# Side-chain swaps in a minibinder against a RelE-family toxin

The binder covers two helices and a neighboring strand of its target, a RelE-family toxin from a Bacillota toxin-antitoxin system. This surface mixes nonpolar and charged side chains. All structures and binding outcomes here are computer predictions, and none has been measured.

Target sequence: MKYQVIRTDTADALIREIVLYIAENFGNSVALKKLEELEKAILSLGDNPYIGTTPKYNILKRQGYLVLILEKDIVFYKINEEKKIVTIYAVVDYRQDYLSIIQGL

Starting binder, 69 residues: MSLSERIVEIVSEYFGDDKEQVEEAIEEFEASGDESIESIERLLDRLKKINPTGVVGTLQTVLDLLKRQ

Folding the sequences together gives this model.
């Protein structure tokens, strides 16, 4: 059974920030490719949300986050197994100080 | 790849209870052949009324890219 994948407003904003940063520095064609890559990776969690792992910070693990680690980004999500819903809470560049970003959710 | 094709590809992976309504909106956009910012804004407004998960945010990002040109 597939899981429905939904995204918080914050996750949408963070994705947009990544894509617009790439557009500014590398052009719209590169940015659109990045958007497509992020979207495909996120939607793949609907097929199997257990392909991620636990975050490296124990406080995020205790809050129930899972992470999907991509080449330059980390996707933070949670699974509602009863409803078959995957909720995307954030997408961040792995080099950012993302602990503060995720804790402010 | 054309802008219309990129938009269709991105949103065609939508999965949810309102899939048929989203598909209808995308088909009408595609059939119009109109890739102007105004046409994409009309698509976005229609999708907001449907309230599809994730597609509105994606399309808003595409609009932001187009407007920075």
């Amino acid at each position: 059974m597939k899981y429905q994948v939904i995204r918080t407003d914050t996750a949408d904003a963070l994705i947009r920030e990544i894509v617009l940063y790439i557009a500014e520095n590398f052009g719209n064609s590169v940015a659109l490719k990045k958007l497509e890559e992020l979207e495909k990776a996120i939607l793949s969690l609907g097929d199997n949300p257990y392909i991620g792992t636990t975050p490296k910070y124990n406080i995020l693990k205790r809050q129930g986050y899972l992470v999907l680690i991509l080449e330059k980004d980390i996707v933070f999500y949670k699974i509602n197994e009863e409803k078959k819903i995957v909720t995307i809470y954030a997408v961040v560049d792995y080099r950012q100080d993302y602990l503060s970003i995720i804790q402010g959710l | 790849m054309s802008l219309s094709e990129r938009i269709v590809e991105i949103v065609s992976e939508y999965f949810g209870d309102d899939k048929e309504q989203v598909e209808e909106a995308i088909e009408e956009f595609e059939a119009s052949g109109d890739e102007s910012i105004e046409s994409i804004e009309r698509l976005l407004d229609r999708l907001k009324k449907i309230n599809p998960t994730g597609v509105v945010g994606t399309l808003q990002t595409v609009l932001d890219l187009l407007k920075r040109q």

On the binder's fourth helix, Thr61 and Leu65 lie over target Val19 and its neighbors, flanked by polar contacts from Thr58, Asp64 and Arg68. On its first helix, Arg6 and Ile10 face target Leu32, Glu36 and Glu39. Each design is built from and compared with the current lead, initially this starting binder. All swaps are in the binder.

## 1. Position 10

Valine in place of Ile10 is predicted to leave binding about the same. Although one carbon shorter, valine still rests against target Glu36 and Glu39, so the extra carbon appears to contribute little. The starting binder remains the current lead.

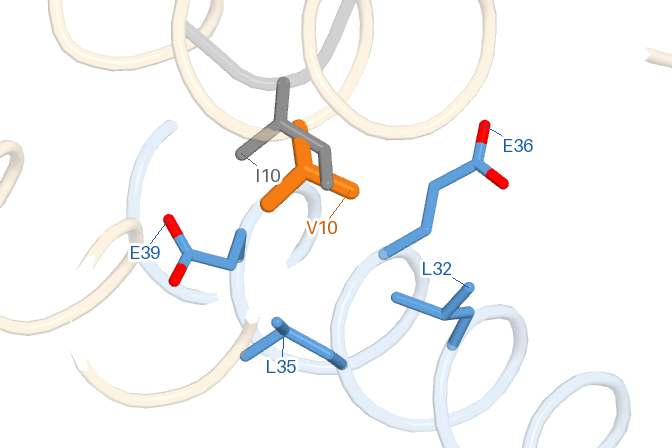
Valine in place of Ile10 beside target Leu32, Leu35, Glu36 and Glu39, with the old side chain gray, the new one orange and the target's residues blue. Throughout, dashed lines are the polar contacts of just the one model drawn; only those that persist from model to model count as bonds in the text.

## 2. Position 10

With histidine in place of Ile10, predicted binding is essentially unchanged. Histidine donates a hydrogen bond to target Glu39 but leaves Glu36, while binder Thr61 loses touch with target Arg16. The gain and losses may cancel, and the swap is not kept.

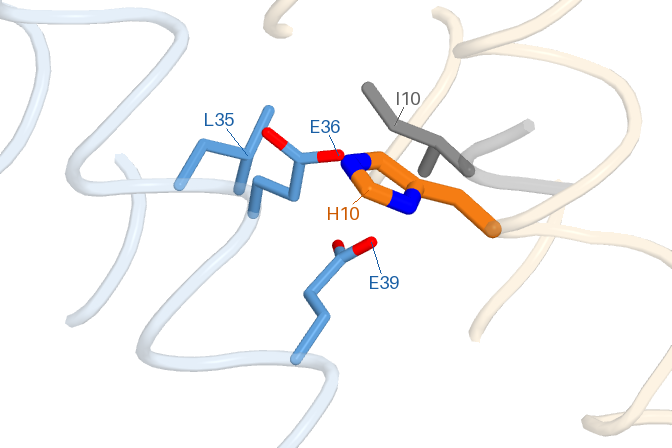
Histidine in place of Ile10, with target Leu35, Glu36 and Glu39.

## 3. Positions 6, 57 and 64

Tyrosine in place of Arg6, lysine in place of Gly57 and tryptophan in place of Asp64 are together predicted to weaken binding. The design has no reliable modelled pose, so only the old contacts offer clues. Binder Arg6 and Asp64 form salt bridges with target Glu36 and Arg16, respectively, and neutral aromatic rings can reproduce neither.

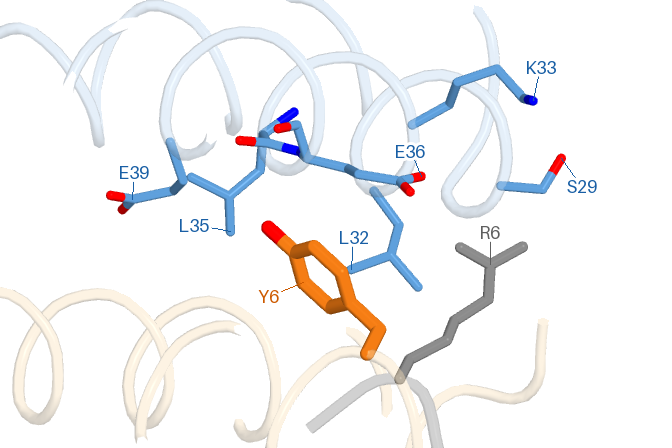
Tyrosine in place of Arg6, near target Leu32, Lys33 and Glu36.

## 4. Positions 13, 64 and 68

Combining aspartate in place of Glu13, glutamate in place of Asp64 and aspartate in place of Arg68 is predicted to weaken binding. The binder's placement becomes uncertain. In the current lead, Arg68 hydrogen-bonds to target Asn28 and the backbone of Ala23. A short, acidic side chain probably cannot do the same, though the other swaps may share responsibility.

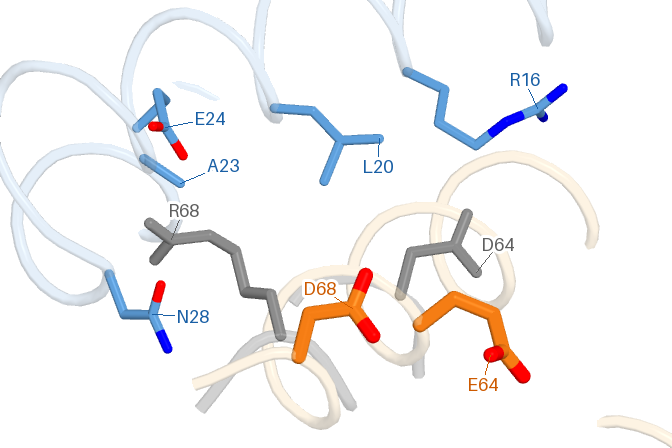
Aspartate in place of Arg68 and glutamate in place of Asp64, overlaid on the earlier pose near target Arg16, Ala23 and Asn28.

## 5. Positions 15, 58 and 64

Lysine in place of Phe15, isoleucine in place of Thr58 and glutamate in place of Asp64 make little difference to predicted binding. Lys15 trades contact with target Lys2 and Gln4 for a salt bridge to Asp47. Ile58 still touches target Glu39 but lacks the hydroxyl to hydrogen-bond with it. Glu64 lies along target Arg16 and Leu20 without the former salt bridge. These exchanges seem to balance, and none is retained.

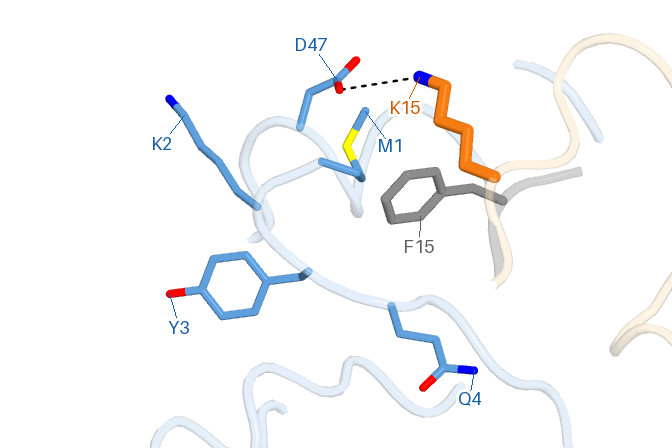
Lysine in place of Phe15, with target Lys2, Gln4 and Asp47.

## 6. Positions 6 and 61

A design with phenylalanine in place of Arg6 and glutamate in place of Thr61 is predicted to bind more weakly. No dependable pose emerges, but two costs are plausible. Phenylalanine cannot pair with the charge of target Glu36, and glutamate would bring a carboxylate against the nonpolar target residues Val19 and Leu35.

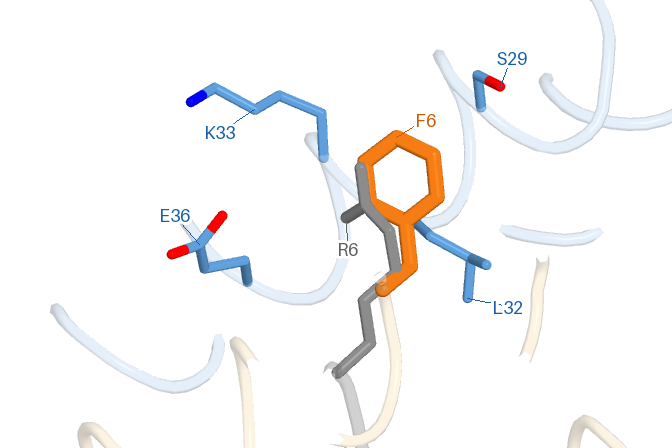
Phenylalanine in place of Arg6, beside target Leu32, Lys33 and Glu36.

## 7. Positions 6 and 64

Isoleucine in place of Arg6, paired with glycine in place of Asp64, is predicted to weaken binding. The new contacts are unresolved, but neither replacement can maintain the salt bridges to target Glu36 and Arg16. Glycine, being flexible, may also loosen the binder's fourth helix.

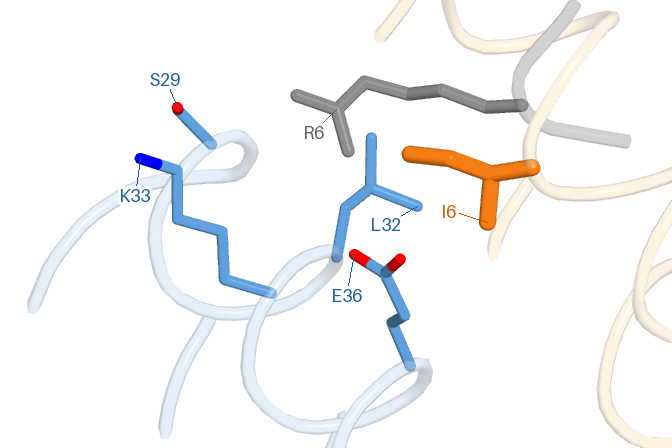
Isoleucine in place of Arg6, with target Ser29, Leu32, Lys33 and Glu36.

## 8. Positions 53, 54 and 61

With valine in place of Thr53, glutamate in place of Gly54 and tyrosine in place of Thr61, predicted binding weakens. The first two swaps alter a loop beside target Ile6 and Arg7, and the third puts a large ring where threonine meets target Arg16, Val19 and Leu35. Crowding is one possible cause, but there is no trustworthy pose to confirm it.

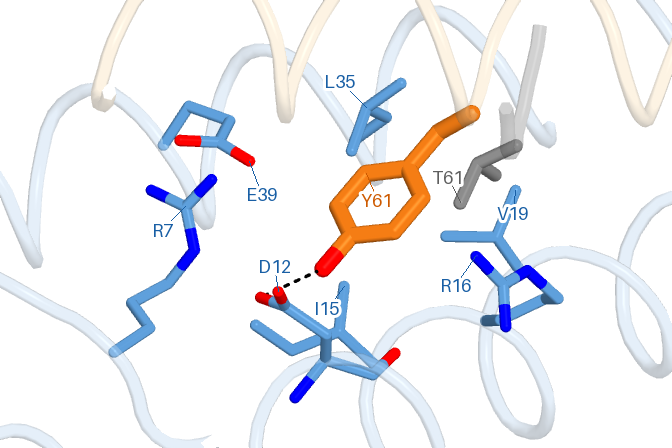
Tyrosine in place of Thr61, among target Ile15, Arg16, Val19 and Leu35.

## 9. Position 53

Serine in place of Thr53 is predicted to strengthen binding. This loop residue stays against target Ile6 and gains a hydrogen bond to the backbone of target Arg7. Removing threonine's methyl group may let the hydroxyl turn toward the strand, apparently outweighing a lost contact between binder Thr61 and target Arg16. This design becomes the current lead.

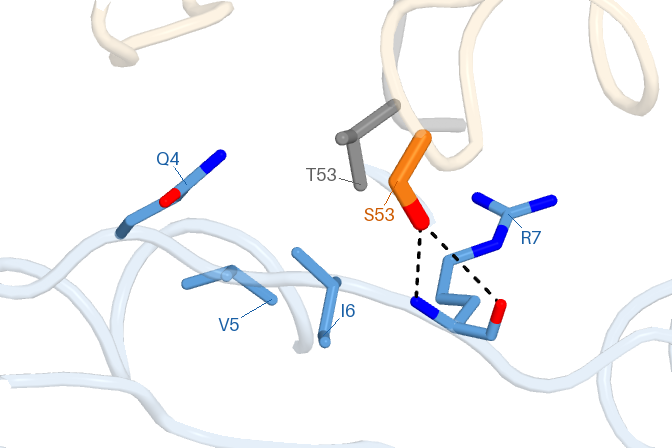
Serine in place of Thr53, alongside target Gln4, Val5, Ile6 and Arg7.

## 10. Positions 53 and 69

Methionine in place of Ser53 and asparagine in place of Gln69 are predicted to weaken binding. The complex cannot be modelled with confidence. Binder Gln69 only grazes target Asn28, so losing serine's hydrogen bond to target Arg7 is a plausible cause, although the swaps are not tested separately.

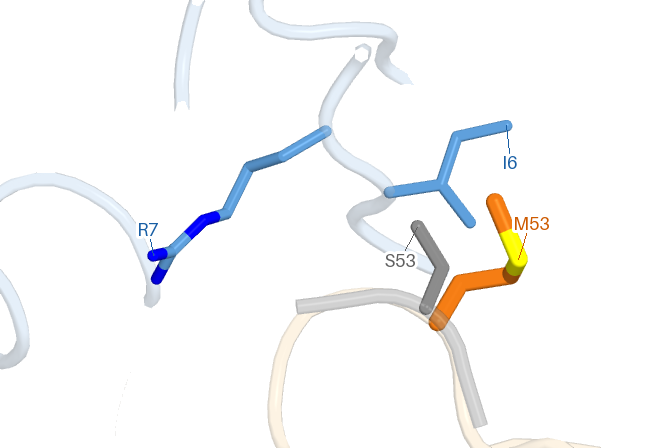
Methionine in place of Ser53, with target Ile6 and Arg7.

## 11. Positions 53 and 62

Glutamate in place of Ser53 together with tryptophan in place of Val62 is predicted to weaken binding sharply. Glutamate lacks the hydroxyl that bonds to the target backbone, and tryptophan may be too bulky for a site where valine just brushes target Leu35. With the pose uncertain, both explanations are tentative.

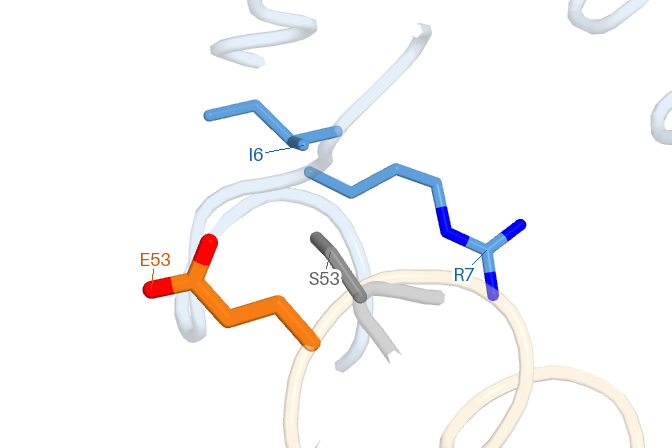
Glutamate in place of Ser53, next to target Ile6 and Arg7.

## 12. Positions 10, 62 and 68

Valine in place of Ile10, lysine in place of Val62 and glutamate in place of Arg68 bring a large drop in predicted binding. The model settles on no clear pose. Val10 alone is neutral in design 1, which points toward the other swaps. Lys62 would put a charge near target Leu35, and Glu68 would replace arginine's hydrogen-bond donors with an acid beside target Glu24.

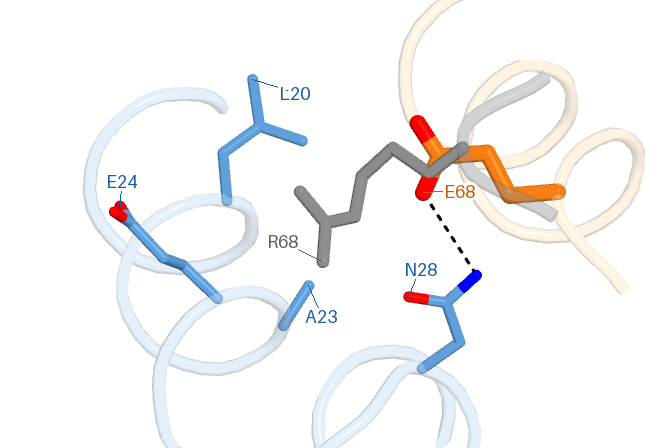
Glutamate in place of Arg68, near target Ala23, Glu24 and Asn28.

## 13. Positions 10 and 61

Leucine in place of Ile10 and isoleucine in place of Thr61 are predicted to strengthen binding greatly. Leu10 keeps the contacts with target Glu36 and Glu39 and also reaches Leu35. Ile61 retains target Val19 and Leu35 while adding Ile15 and Arg16. Fuller burial of the nonpolar strip between the target's helices probably explains the gain, though neither swap can be credited alone. Both join Ser53 in the current lead.

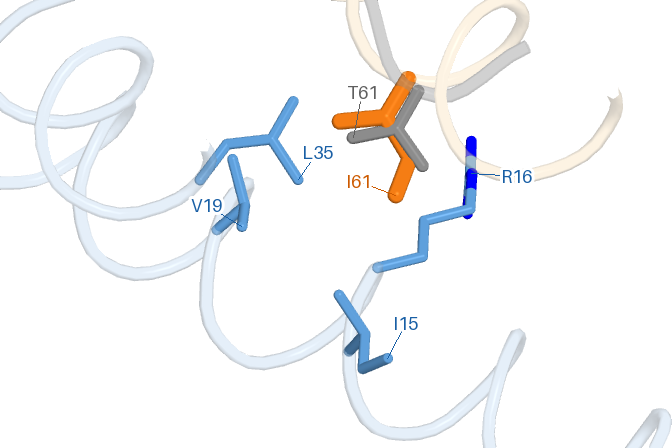
Isoleucine in place of Thr61, with target Ile15, Arg16, Val19 and Leu35.

## 14. Positions 6 and 62

With histidine in place of Arg6 and proline in place of Val62, binding is predicted to be far weaker. No reliable complex is available to show why. Histidine, shorter and mostly uncharged, is unlikely to preserve the salt bridge to target Glu36. Proline lacks a backbone amide hydrogen and may distort the helix carrying binder Ile61 and Leu65.

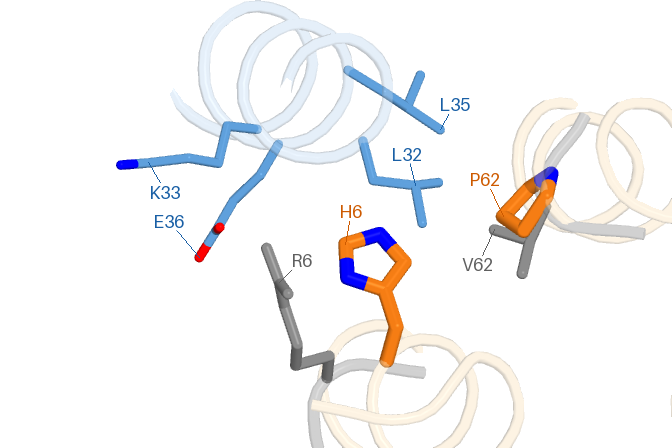
Histidine in place of Arg6 and proline in place of Val62, near target Leu32, Leu35 and Glu36.

## 15. Positions 13, 15 and 49

Asparagine in place of Glu13, glutamine in place of Phe15 and proline in place of Lys49 are jointly predicted to strengthen binding. Asn13 keeps the contact with target Leu43. Gln15 only skims target Gln4, whereas phenylalanine covers Lys2 through Gln4. Position 49, in the binder's third helix, has no consistent target contact before or after, and binder Thr58 loses touch with target Leu35. The contacts do not explain the gain. All three swaps pass into the current lead.

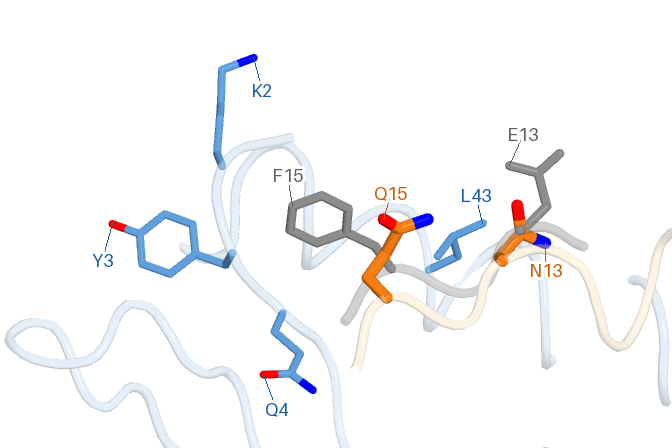
Glutamine in place of Phe15 and asparagine in place of Glu13, with target Lys2, Tyr3, Gln4 and Leu43.

## 16. Position 10

Arginine in place of Leu10 is predicted to weaken binding severely. It forms a salt bridge with target Glu39 but gives up the contacts with Leu35 and Glu36. Histidine is tolerated here in the starting binder, so polarity alone may not be the problem. More likely, the new ion pair cannot repay both the lost packing and the cost of partly burying a long, charged side chain.

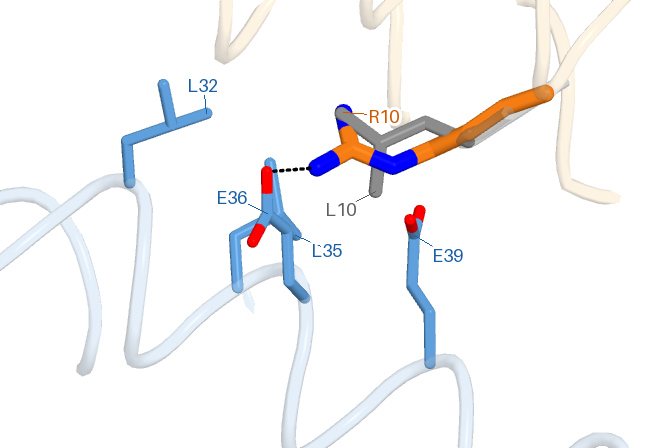
Arginine in place of Leu10, beside target Leu35, Glu36 and Glu39.

## 17. Position 65

Alanine in place of Leu65 causes a steep fall in predicted binding. The backbone hydrogen bond to target Asn28 survives, but packing against Val19, Ala31 and Leu32 disappears. Binder Leu10 also loses target Glu39, and binder Arg68 loses its hydrogen bond to target Ala23. A new contact between binder Val62 and target Leu32 does not compensate, suggesting that leucine's bulk helps seat the wider interface.

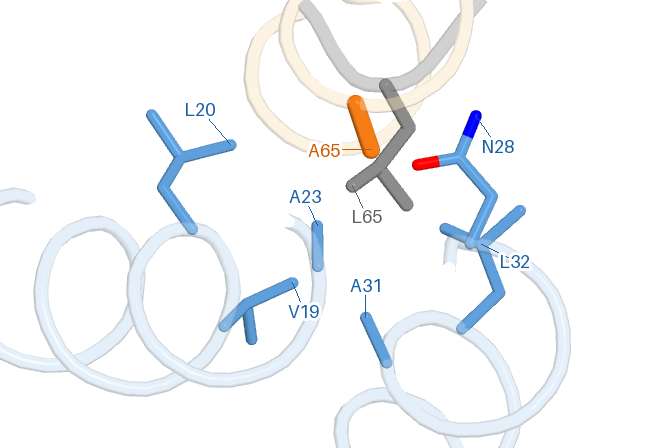
Alanine in place of Leu65, among target Val19, Asn28, Ala31 and Leu32.

## 18. Positions 3, 57 and 62

Tyrosine in place of Leu3, tyrosine in place of Gly57 and leucine in place of Val62 are predicted to weaken binding greatly. Each gains contact: Tyr3 with target Leu32, Leu62 with target Leu35, and Tyr57 with target Asp12, Ala13 and Arg16, including a hydrogen bond to the Asp12 backbone. Meanwhile, binder Arg6 loses target Leu32, Leu10 loses target Glu39, and Thr58 loses a hydrogen bond to target Arg7. The added bulk may push established contacts out of position.

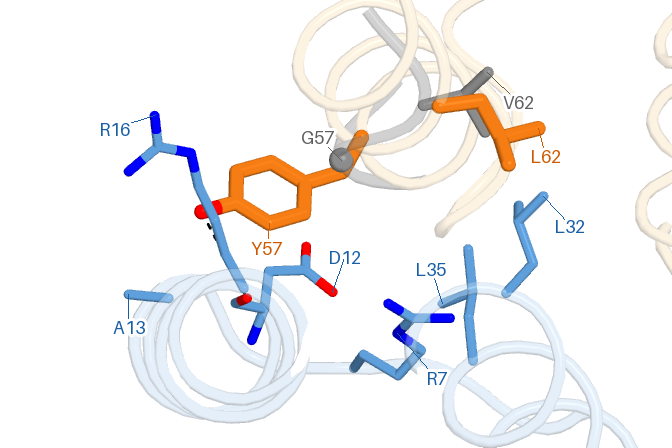
Tyrosine in place of Gly57 and leucine in place of Val62, with target Asp12, Ala13, Arg16 and Leu35.

## The final design and the target's preferences

Design 15 is the best overall and is predicted to bind far more strongly than the starting binder. It carries Leu10, Asn13, Gln15, Pro49, Ser53 and Ile61, and its interface is modelled with confidence.

Final sequence: MSLSERIVELVSNYQGDDKEQVEEAIEEFEASGDESIESIERLLDRLKPINPSGVVGTLQIVLDLLKRQ

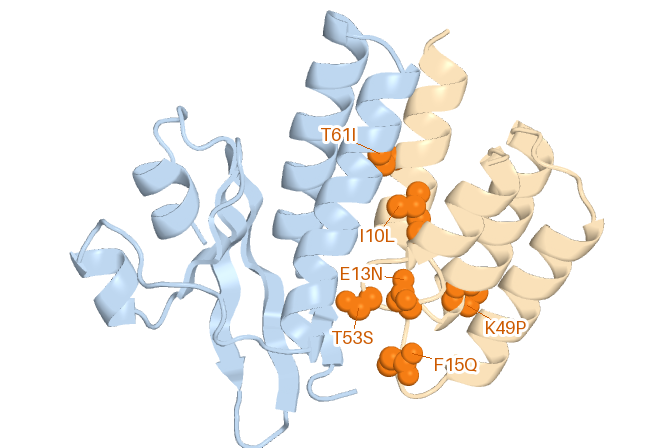
The whole final complex, with the target pale blue, the binder pale orange and the side chains that differ from the start as orange spheres.

The predictions favor an aliphatic center, with binder Leu10, Ile61 and Leu65 together covering target Ile15, Val19, Ala31, Leu32 and Leu35. Beside the target's strand, they favor a small hydroxyl side chain, Ser53, that reaches the backbone of target Arg7.

Around this center, the preferred design keeps complementary polar groups: Arg6 for target Glu36, Asp64 for target Arg16, Thr58 for target Arg7 and Glu39, and Arg68 for target Ala23 and Asn28. Their individual value is less certain, because they change only alongside other swaps, and design 5 replaces Thr58 and Asp64 at no net predicted cost.

The predictions argue most directly against shrinking Leu65 or placing arginine at position 10. Combined swaps also caution against charges or large rings at positions 61 and 62, acids at 68, long side chains at 53 and helix-breaking residues in the fourth helix. New contacts appear to offer little when they come at the expense of the central packing.